# Mutating a nanobody against a PCI domain-containing protein

Target, a PCI domain-containing protein from Trebouxiophyceae: MADLGPATAGFAQLQAAFSKGDLAACKQLLSRLKLELTKLPALPPVYEPSPNAQQQLTLARQVLELAVFLSIKQGDEVAFERNFAQLRVYYGDARPLLPPSDQEATLTALNLLRLLVQNRIAEFHTELEVVPPAVQAAGEVAQVVELEQWLMEGAYNKVLDARARAASDYYKHFLDQLSSTVREEVASCSERAYNSLSVADAAAMMMLGSEAEVVEFAAEHGWEVSNGRITFKPAADKDAAAAAAALPSLDIINHCLNYAREVERIV

Starting nanobody, numbered sequentially along the chain: QVQLVESGGGLVQPGRSLRLSCAASGYTVSSSVMAWYRQAPGKQRELVASINSGGSTYYADSVKGRFTISRDNGKNTVYLQMNSLKPEDTAVYYCNVGFLGYWGQGTQVTVSS

Folding the sequences together gives this model.
Amino acid sequence: MADLGPATAGFAQLQAAFSKGDLAACKQLLSRLKLELTKLPALPPVYEPSPNAQQQLTLARQVLELAVFLSIKQGDEVAFERNFAQLRVYYGDARPLLPPSDQEATLTALNLLRLLVQNRIAEFHTELEVVPPAVQAAGEVAQVVELEQWLMEGAYNKVLDARARAASDYYKHFLDQLSSTVREEVASCSERAYNSLSVADAAAMMMLGSEAEVVEFAAEHGWEVSNGRITFKPAADKDAAAAAAALPSLDIINHCLNYAREVERIV
Amino acid sequence: QVQLVESGGGLVQPGRSLRLSCAASGYTVSSSVMAWYRQAPGKQRELVASINSGGSTYYADSVKGRFTISRDNGKNTVYLQMNSLKPEDTAVYYCNVGFLGYWGQGTQVTVSS
Repeated sequence: MADLGPATAGFAQLQAAFSKGDLAACKQLLSRLKLELTKLPALPPVYEPSPNAQQQLTLARQVLELAVFLSIKQGDEVAFERNFAQLRVYYGDARPLLPPSDQEATLTALNLLRLLVQNRIAEFHTELEVVPPAVQAAGEVAQVVELEQWLMEGAYNKVLDARARAASDYYKHFLDQLSSTVREEVASCSERAYNSLSVADAAAMMMLGSEAEVVEFAAEHGWEVSNGRITFKPAADKDAAAAAAALPSLDIINHCLNYAREVERIV
Repeated sequence: QVQLVESGGGLVQPGRSLRLSCAASGYTVSSSVMAWYRQAPGKQRELVASINSGGSTYYADSVKGRFTISRDNGKNTVYLQMNSLKPEDTAVYYCNVGFLGYWGQGTQVTVSS
């Protein structure tokens, strides 16, 4: 029977620092707490039986869940991937040994959303395939799946609208990055499809809330704004861009190549 | 500003039916995944049913065939029709909206003879 006292106390300290937003303290406390966890013999891959094995596994899962949330607050992608990889064992192989987690649906949704933001679509589907049906059906995970479908369909207005409705800072973190990517794609499509748009139409299409935002966005893209209209790239540049875009399968070719590379990495 | 109000709970005998409603204000139910959860005393909250914006539904194994989730966009309301109720269905039922993180206050359902 392992002594959980030090690890339990460490987790309580970490939770308190996390609630206060003291990220430097969280980083130090997490490092020490992970060392305390190495003393617990019931954890993967050892799984040593004992009267308190379930409590050891539950505590370790709780620590890893908080570590993933902390990684988001820190903006630390390497830490996110590392901590979620460890946490995945507790949602998979170790699942029969544990009670259900209140955080599993949220963290699964955040990981899937992260993969969308990084344009790792093959991994998105691979990860989704191993998620239990009950977790897939949870509102948060199901919403991320709908988001992916909208991206693949080109329904960008729905994707941008989802960001506006998010309440959680964790989802806002990733949805802001995704919205920026989607807005750039809408901008690229607009350059190819139009010579000009009214400022109002451009604001609606790119879901920008003010004239100042539209002017700033236009300046970033080299577009001219005059007489309440945005004029896209000069005609010669547009003709060259249209010809390049008319090469009709570049995005499809890139998607196919990315998929093939992901399959080879698995093998 | 966004508010979810559950109603329709009560005390019923086993084998009877109830219909729960989740009325939304400040939010359009057709644009998100809507879900019903339940929490029995001393237990964790569990997913009961969900419906996505396209109308596809999911049911927990314990309620499949007995419960039906539906949406009325005109009334901005999501329903849970609960048939053939069992004592094991006794819980507080909560409505939830996808990314928004909003939960209703819950409605008590008690199934006992």

All structures and binding effects described here are computed predictions, with no experimental measurement behind them.

## Trial 1: S32Y + F99I

The starting nanobody is the first template. Its CDR1 Ser32 grazes target Gln143, while its CDR3 Phe99 rests against target Gln143, Tyr171 and Leu175. The double mutant scores about level with the template, which is kept.

Tyr32 lies against target Gln143 and Ala162 and hydrogen-bonds to Asp161, and Ile99 retains the ring's partners. Binder Tyr102 gains a hydrogen bond to the backbone of target Arg165, while binder Tyr27 loses touch with that arginine. The mutations could each be neutral, or their effects could cancel.

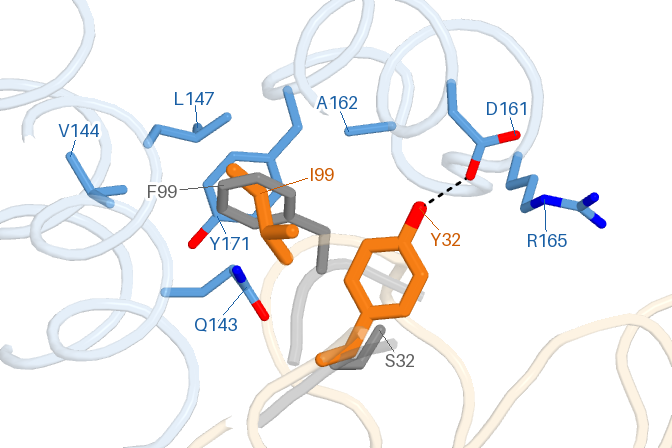
S32Y + F99I, with old side chains in gray, new ones in orange and target residues, including Gln143, Asp161 and Tyr171, in blue. Each close-up shows one of several predicted models, with close polar atoms joined by dashes; the text counts only contacts that most of the models share.

## Trial 2: F99L

Leucine replaces binder Phe99, whose ring meets Gln143, Tyr171 and Leu175 on the target's helices. The calculation disfavors this mutation, so phenylalanine stays.

The variant cannot be placed reliably on the target, leaving no contacts to interpret. Leucine is also hydrophobic, so the ring's size or flat shape may matter.

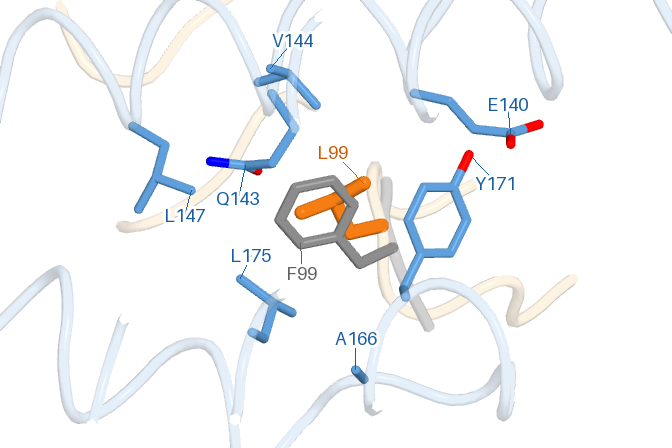
F99L among target residues including Gln143, Tyr171 and Leu175.

## Trial 3: L100N

In CDR3, Leu100 leans on target Arg165 and Ala166. With asparagine here, the modelled interface improves greatly, and this variant becomes the template.

Asn100 contacts a different target residue, Glu140, and hydrogen-bonds to it. A small polar amide probably suits these charged surroundings better than a hydrocarbon does.

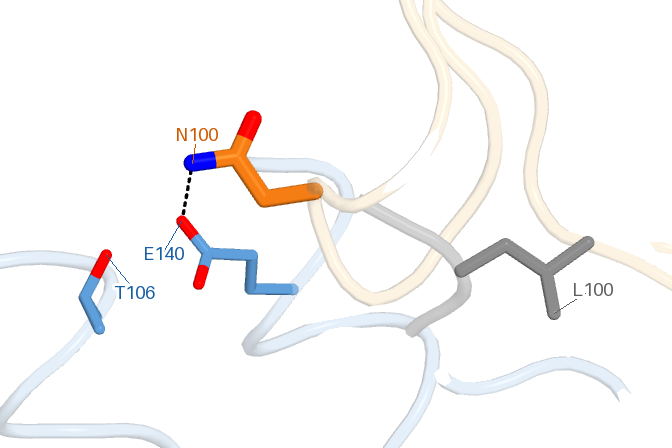
L100N near target Thr106 and Glu140, with the old binder laid onto the new pose.

## Trial 4: F99I

Isoleucine is tried alone at binder Phe99, which now touches target Gln143, Val144, Ala166, Tyr171 and Leu175. The variant scores below the template and is dropped.

Ile99 meets target Glu140, Gln143 and Tyr171 but misses Val144, Ala166 and Leu175. Binder Asn100 picks up target Arg165, hydrogen-bonding to its backbone, yet this apparently cannot make up for the shorter hydrophobic reach.

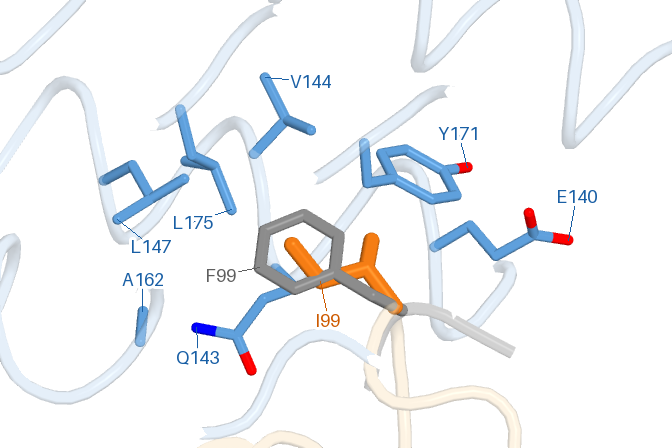
F99I with target residues including Glu140, Val144, Tyr171 and Leu175.

## Trial 5: S31T + Y102V

CDR1 Ser31 hydrogen-bonds to target Arg165 through both backbone and side chain, and CDR3 Tyr102 sits against target Ala167. The pair of mutations is favored by the calculation, and both enter the template.

Thr31 keeps the side-chain bond to Arg165, while Val102 makes no lasting target contact. These contacts do not explain the gain, and neither mutation can be credited separately.

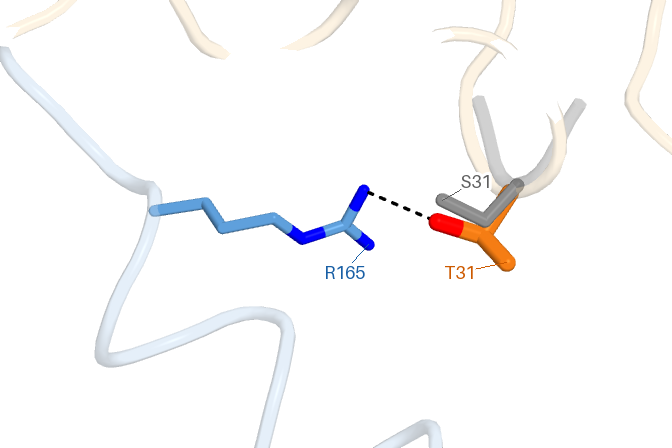
S31T beside target Arg165.

## Trial 6: F99R

Binder Phe99, here surrounded by target Gln143, Val144, Ala162, Tyr171 and Leu175, becomes arginine. The result scores far below the template and is discarded.

No dependable bound arrangement emerges. A likely reason is the cost of burying a positive charge in a largely hydrophobic site, on top of losing the ring.

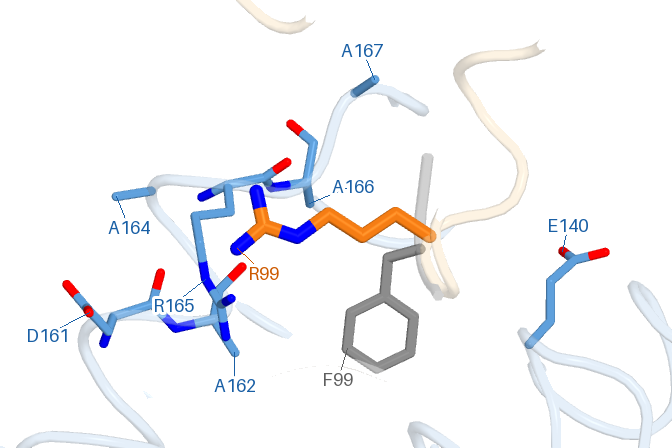
F99R laid onto the earlier design's pose, near target residues including Glu140, Asp161 and Arg165.

## Trial 7: S32H

Histidine replaces CDR1 Ser32, which only brushes target Gln143, Glu146 and Arg165. The calculation strongly disfavors it, and serine remains.

The model cannot settle on a placement for this variant. Bulk alone is a doubtful explanation, since the larger tyrosine is tolerated in trial 1, although alongside F99I and on an earlier template.

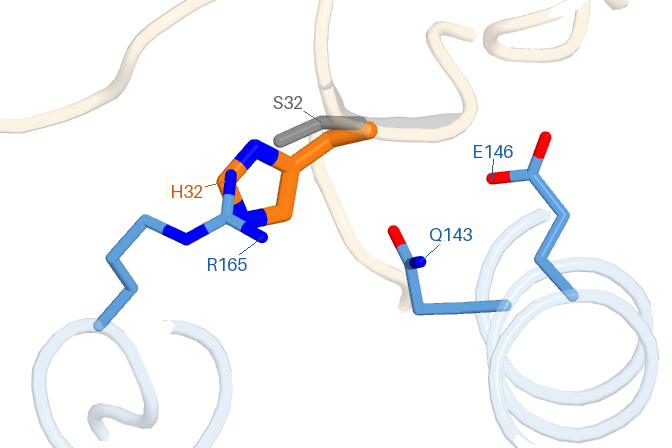
S32H laid onto the earlier design's pose, with target Gln143, Glu146 and Arg165.

## Trial 8: V33S

CDR1 Val33 nestles against Gly139, Ala142, Gln143 and Glu146 on a target helix, and its backbone hydrogen-bonds to Gln143. With serine, the modelled interface deteriorates sharply, so valine is retained.

Ser33 preserves most of these contacts and adds a hydrogen bond to Glu146, but framework Tyr37 loses its bond to the backbone of target Gly139. Valine's compact nonpolar branches probably fit this helix face better than a hydroxyl does.

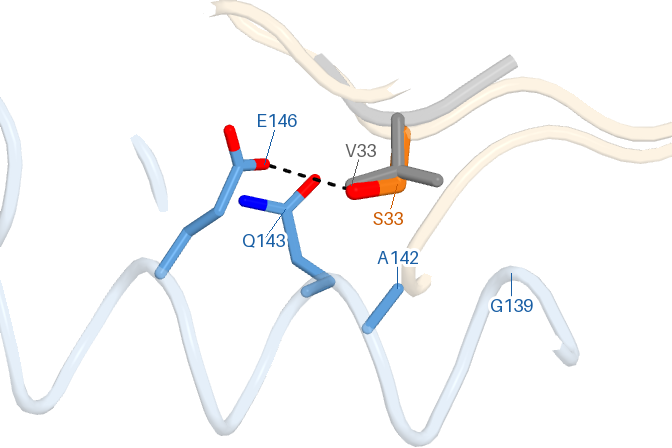
V33S against target Gly139, Ala142, Gln143 and Glu146.

## Trial 9: N52P + F99I

CDR2 Asn52 rests on target Glu146, and binder Phe99 contacts target Gln143, Val144, Ala162, Tyr171 and Leu175. Together the mutations score below the template, and neither is kept.

Pro52 only skims Glu146, although the backbone of binder Gly54 gains a hydrogen bond to that glutamate. Ile99 again reaches just Glu140, Gln143 and Tyr171 on the target. Trial 4 suggests that F99I could account for the decline, leaving proline's effect unresolved.

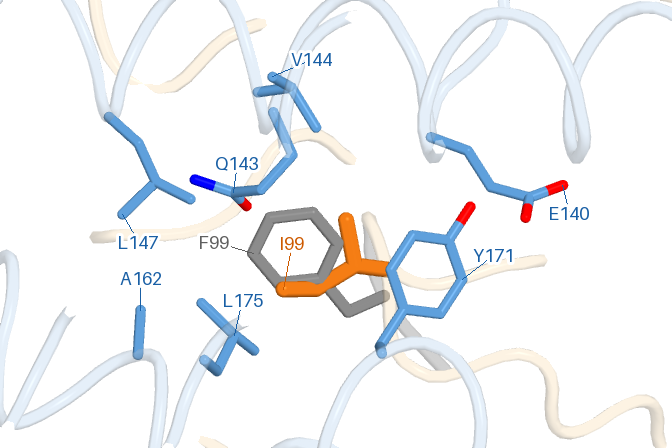
F99I with target residues including Gln143, Val144, Ala162 and Leu175.

## Trial 10: N52H

Binder Asn52, lying against target Glu146, now changes alone to histidine. This is heavily disfavored by the calculation, and the template stands.

His52 forms a hydrogen bond to Glu146, so the contacts do not explain the loss. The ring may be harder to accommodate than the smaller amide.

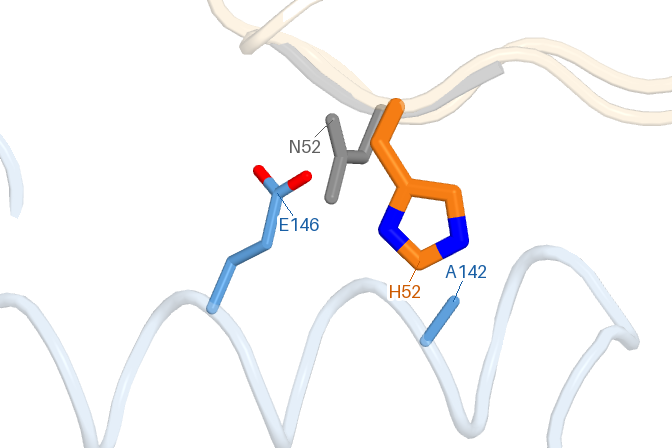
N52H beside target Ala142 and Glu146.

## Trial 11: V29I

CDR1 Val29, which has no persistent contact with the target, is lengthened to isoleucine. The modelled interface improves, and V29I joins the template.

Ile29 makes no steady contact either, but nearby binder Thr31 gains a backbone hydrogen bond to target Gln143 and settles against target Trp150. The effect is probably indirect, with the larger side chain adjusting how CDR1 sits.

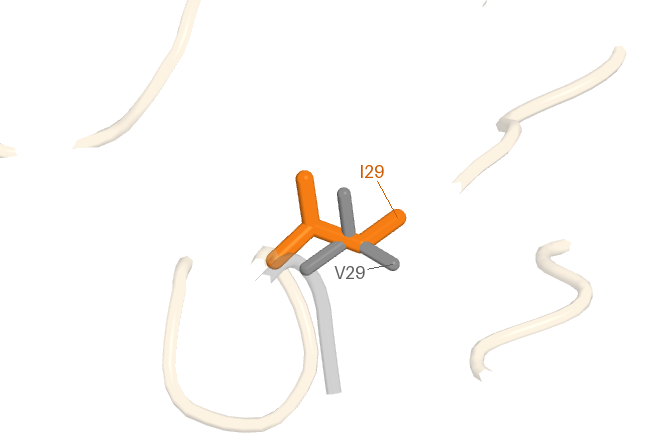
V29I, with no target residue close enough to be drawn.

## Trial 12: S53G + N100D

CDR2 Ser53 hydrogen-bonds to target Glu146 through its backbone and hydroxyl, while CDR3 Asn100 now only grazes target Arg165 and Ala167. The double mutant falls far below the template and is set aside.

Gly53 keeps just the backbone bond. Asp100 forms a salt bridge with Arg165 and a backbone-to-backbone hydrogen bond with Ala167. The missing hydroxyl, a looser CDR2 or the cost of stripping water from aspartate might outweigh these additions, but the trial cannot separate the causes.

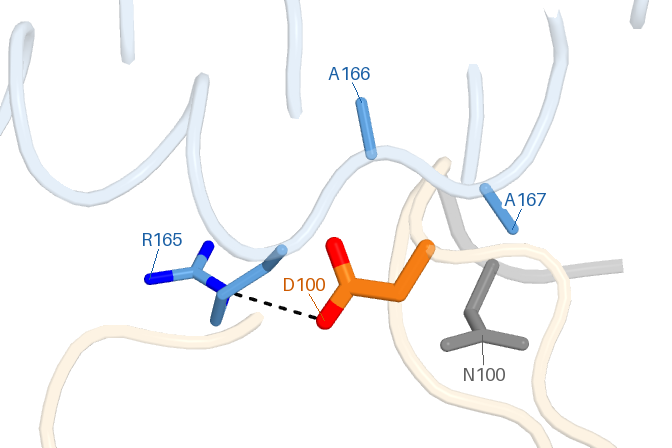
N100D with target Arg165, Ala166 and Ala167.

## Trial 13: F99V

Valine replaces binder Phe99, which in this template spans target Gln143, Val144, Ala162, Ala166, Tyr171 and Leu175. The modelled interface deteriorates, and phenylalanine stays.

Like isoleucine in trials 4 and 9, Val99 touches target Glu140, Gln143 and Tyr171. A short branched side chain seems unable to fill the space the ring occupies.

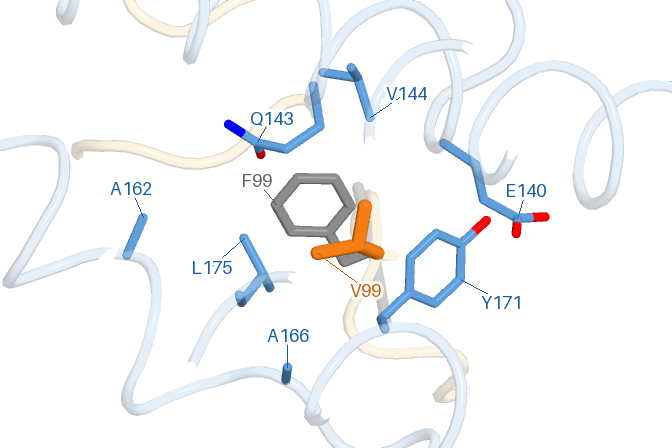
F99V among target residues including Gln143, Val144, Tyr171 and Leu175.

## Trial 14: V33H

Binder Val33, seated against target Gly139, Ala142, Gln143 and Glu146, becomes histidine. The calculation disfavors this by a wide margin, leaving the template unchanged.

His33 keeps contact with Gly139 and Ala142 and the backbone bond to Gln143, but no longer packs against Gln143 or Glu146. Binder Thr31 also loses target Trp150, and binder Phe99 loses target Leu175, suggesting that the bulkier ring shifts the wider interface.

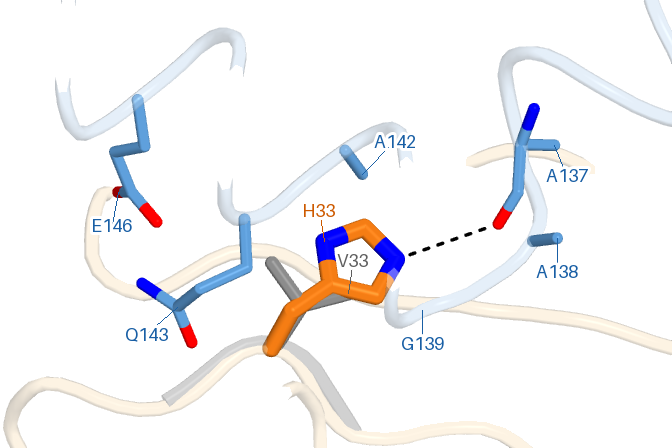
V33H against target residues including Gly139, Ala142, Gln143 and Glu146.

## The resulting design

The best design carries V29I + S31T + L100N + Y102V. It scores far above the starting nanobody, and its interface is predicted with confidence.

Its sequence: QVQLVESGGGLVQPGRSLRLSCAASGYTISTSVMAWYRQAPGKQRELVASINSGGSTYYADSVKGRFTISRDNGKNTVYLQMNSLKPEDTAVYYCNVGFNGVWGQGTQVTVSS

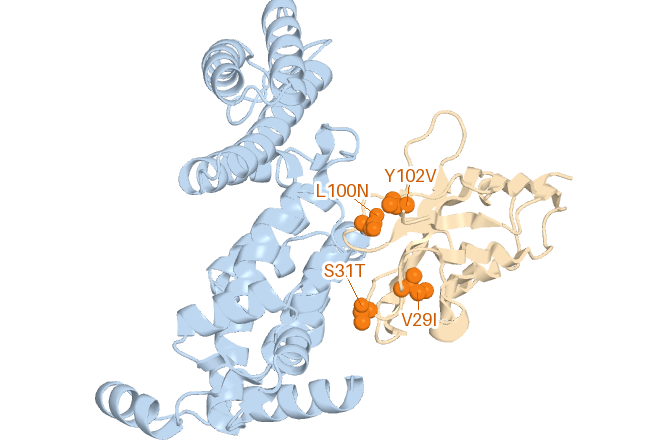
The whole final complex, with the target in pale blue, the binder in pale orange and side chains that differ from the start as orange spheres.

## What this target wants from a binder

The predictions favor an interface built around binder Phe99 and Val33. Position 99 does best with phenylalanine reaching target Val144, Tyr171 and Leu175, and position 33 with a compact nonpolar side chain against the helix bearing Gly139 and Gln143. In CDR2, the small polar Asn52 and Ser53 meet target Glu146. Binder Leu47, Ser50 and Tyr58 contact target Ala137, though no trial tests them.

Around this core, the calculation prefers asparagine to leucine at position 100, even though its bond to target Glu140 does not persist in the final design. It also favors isoleucine at 29, and Thr31 and Val102 as a pair.

The predictions argue against aliphatic residues or arginine at 99, serine at 33, histidine at 32, 33 or 52, and the combination S53G + N100D. Several of these variants gain a hydrogen bond or salt bridge and still score lower, so a new polar contact is worth weighing against the fit it may disturb.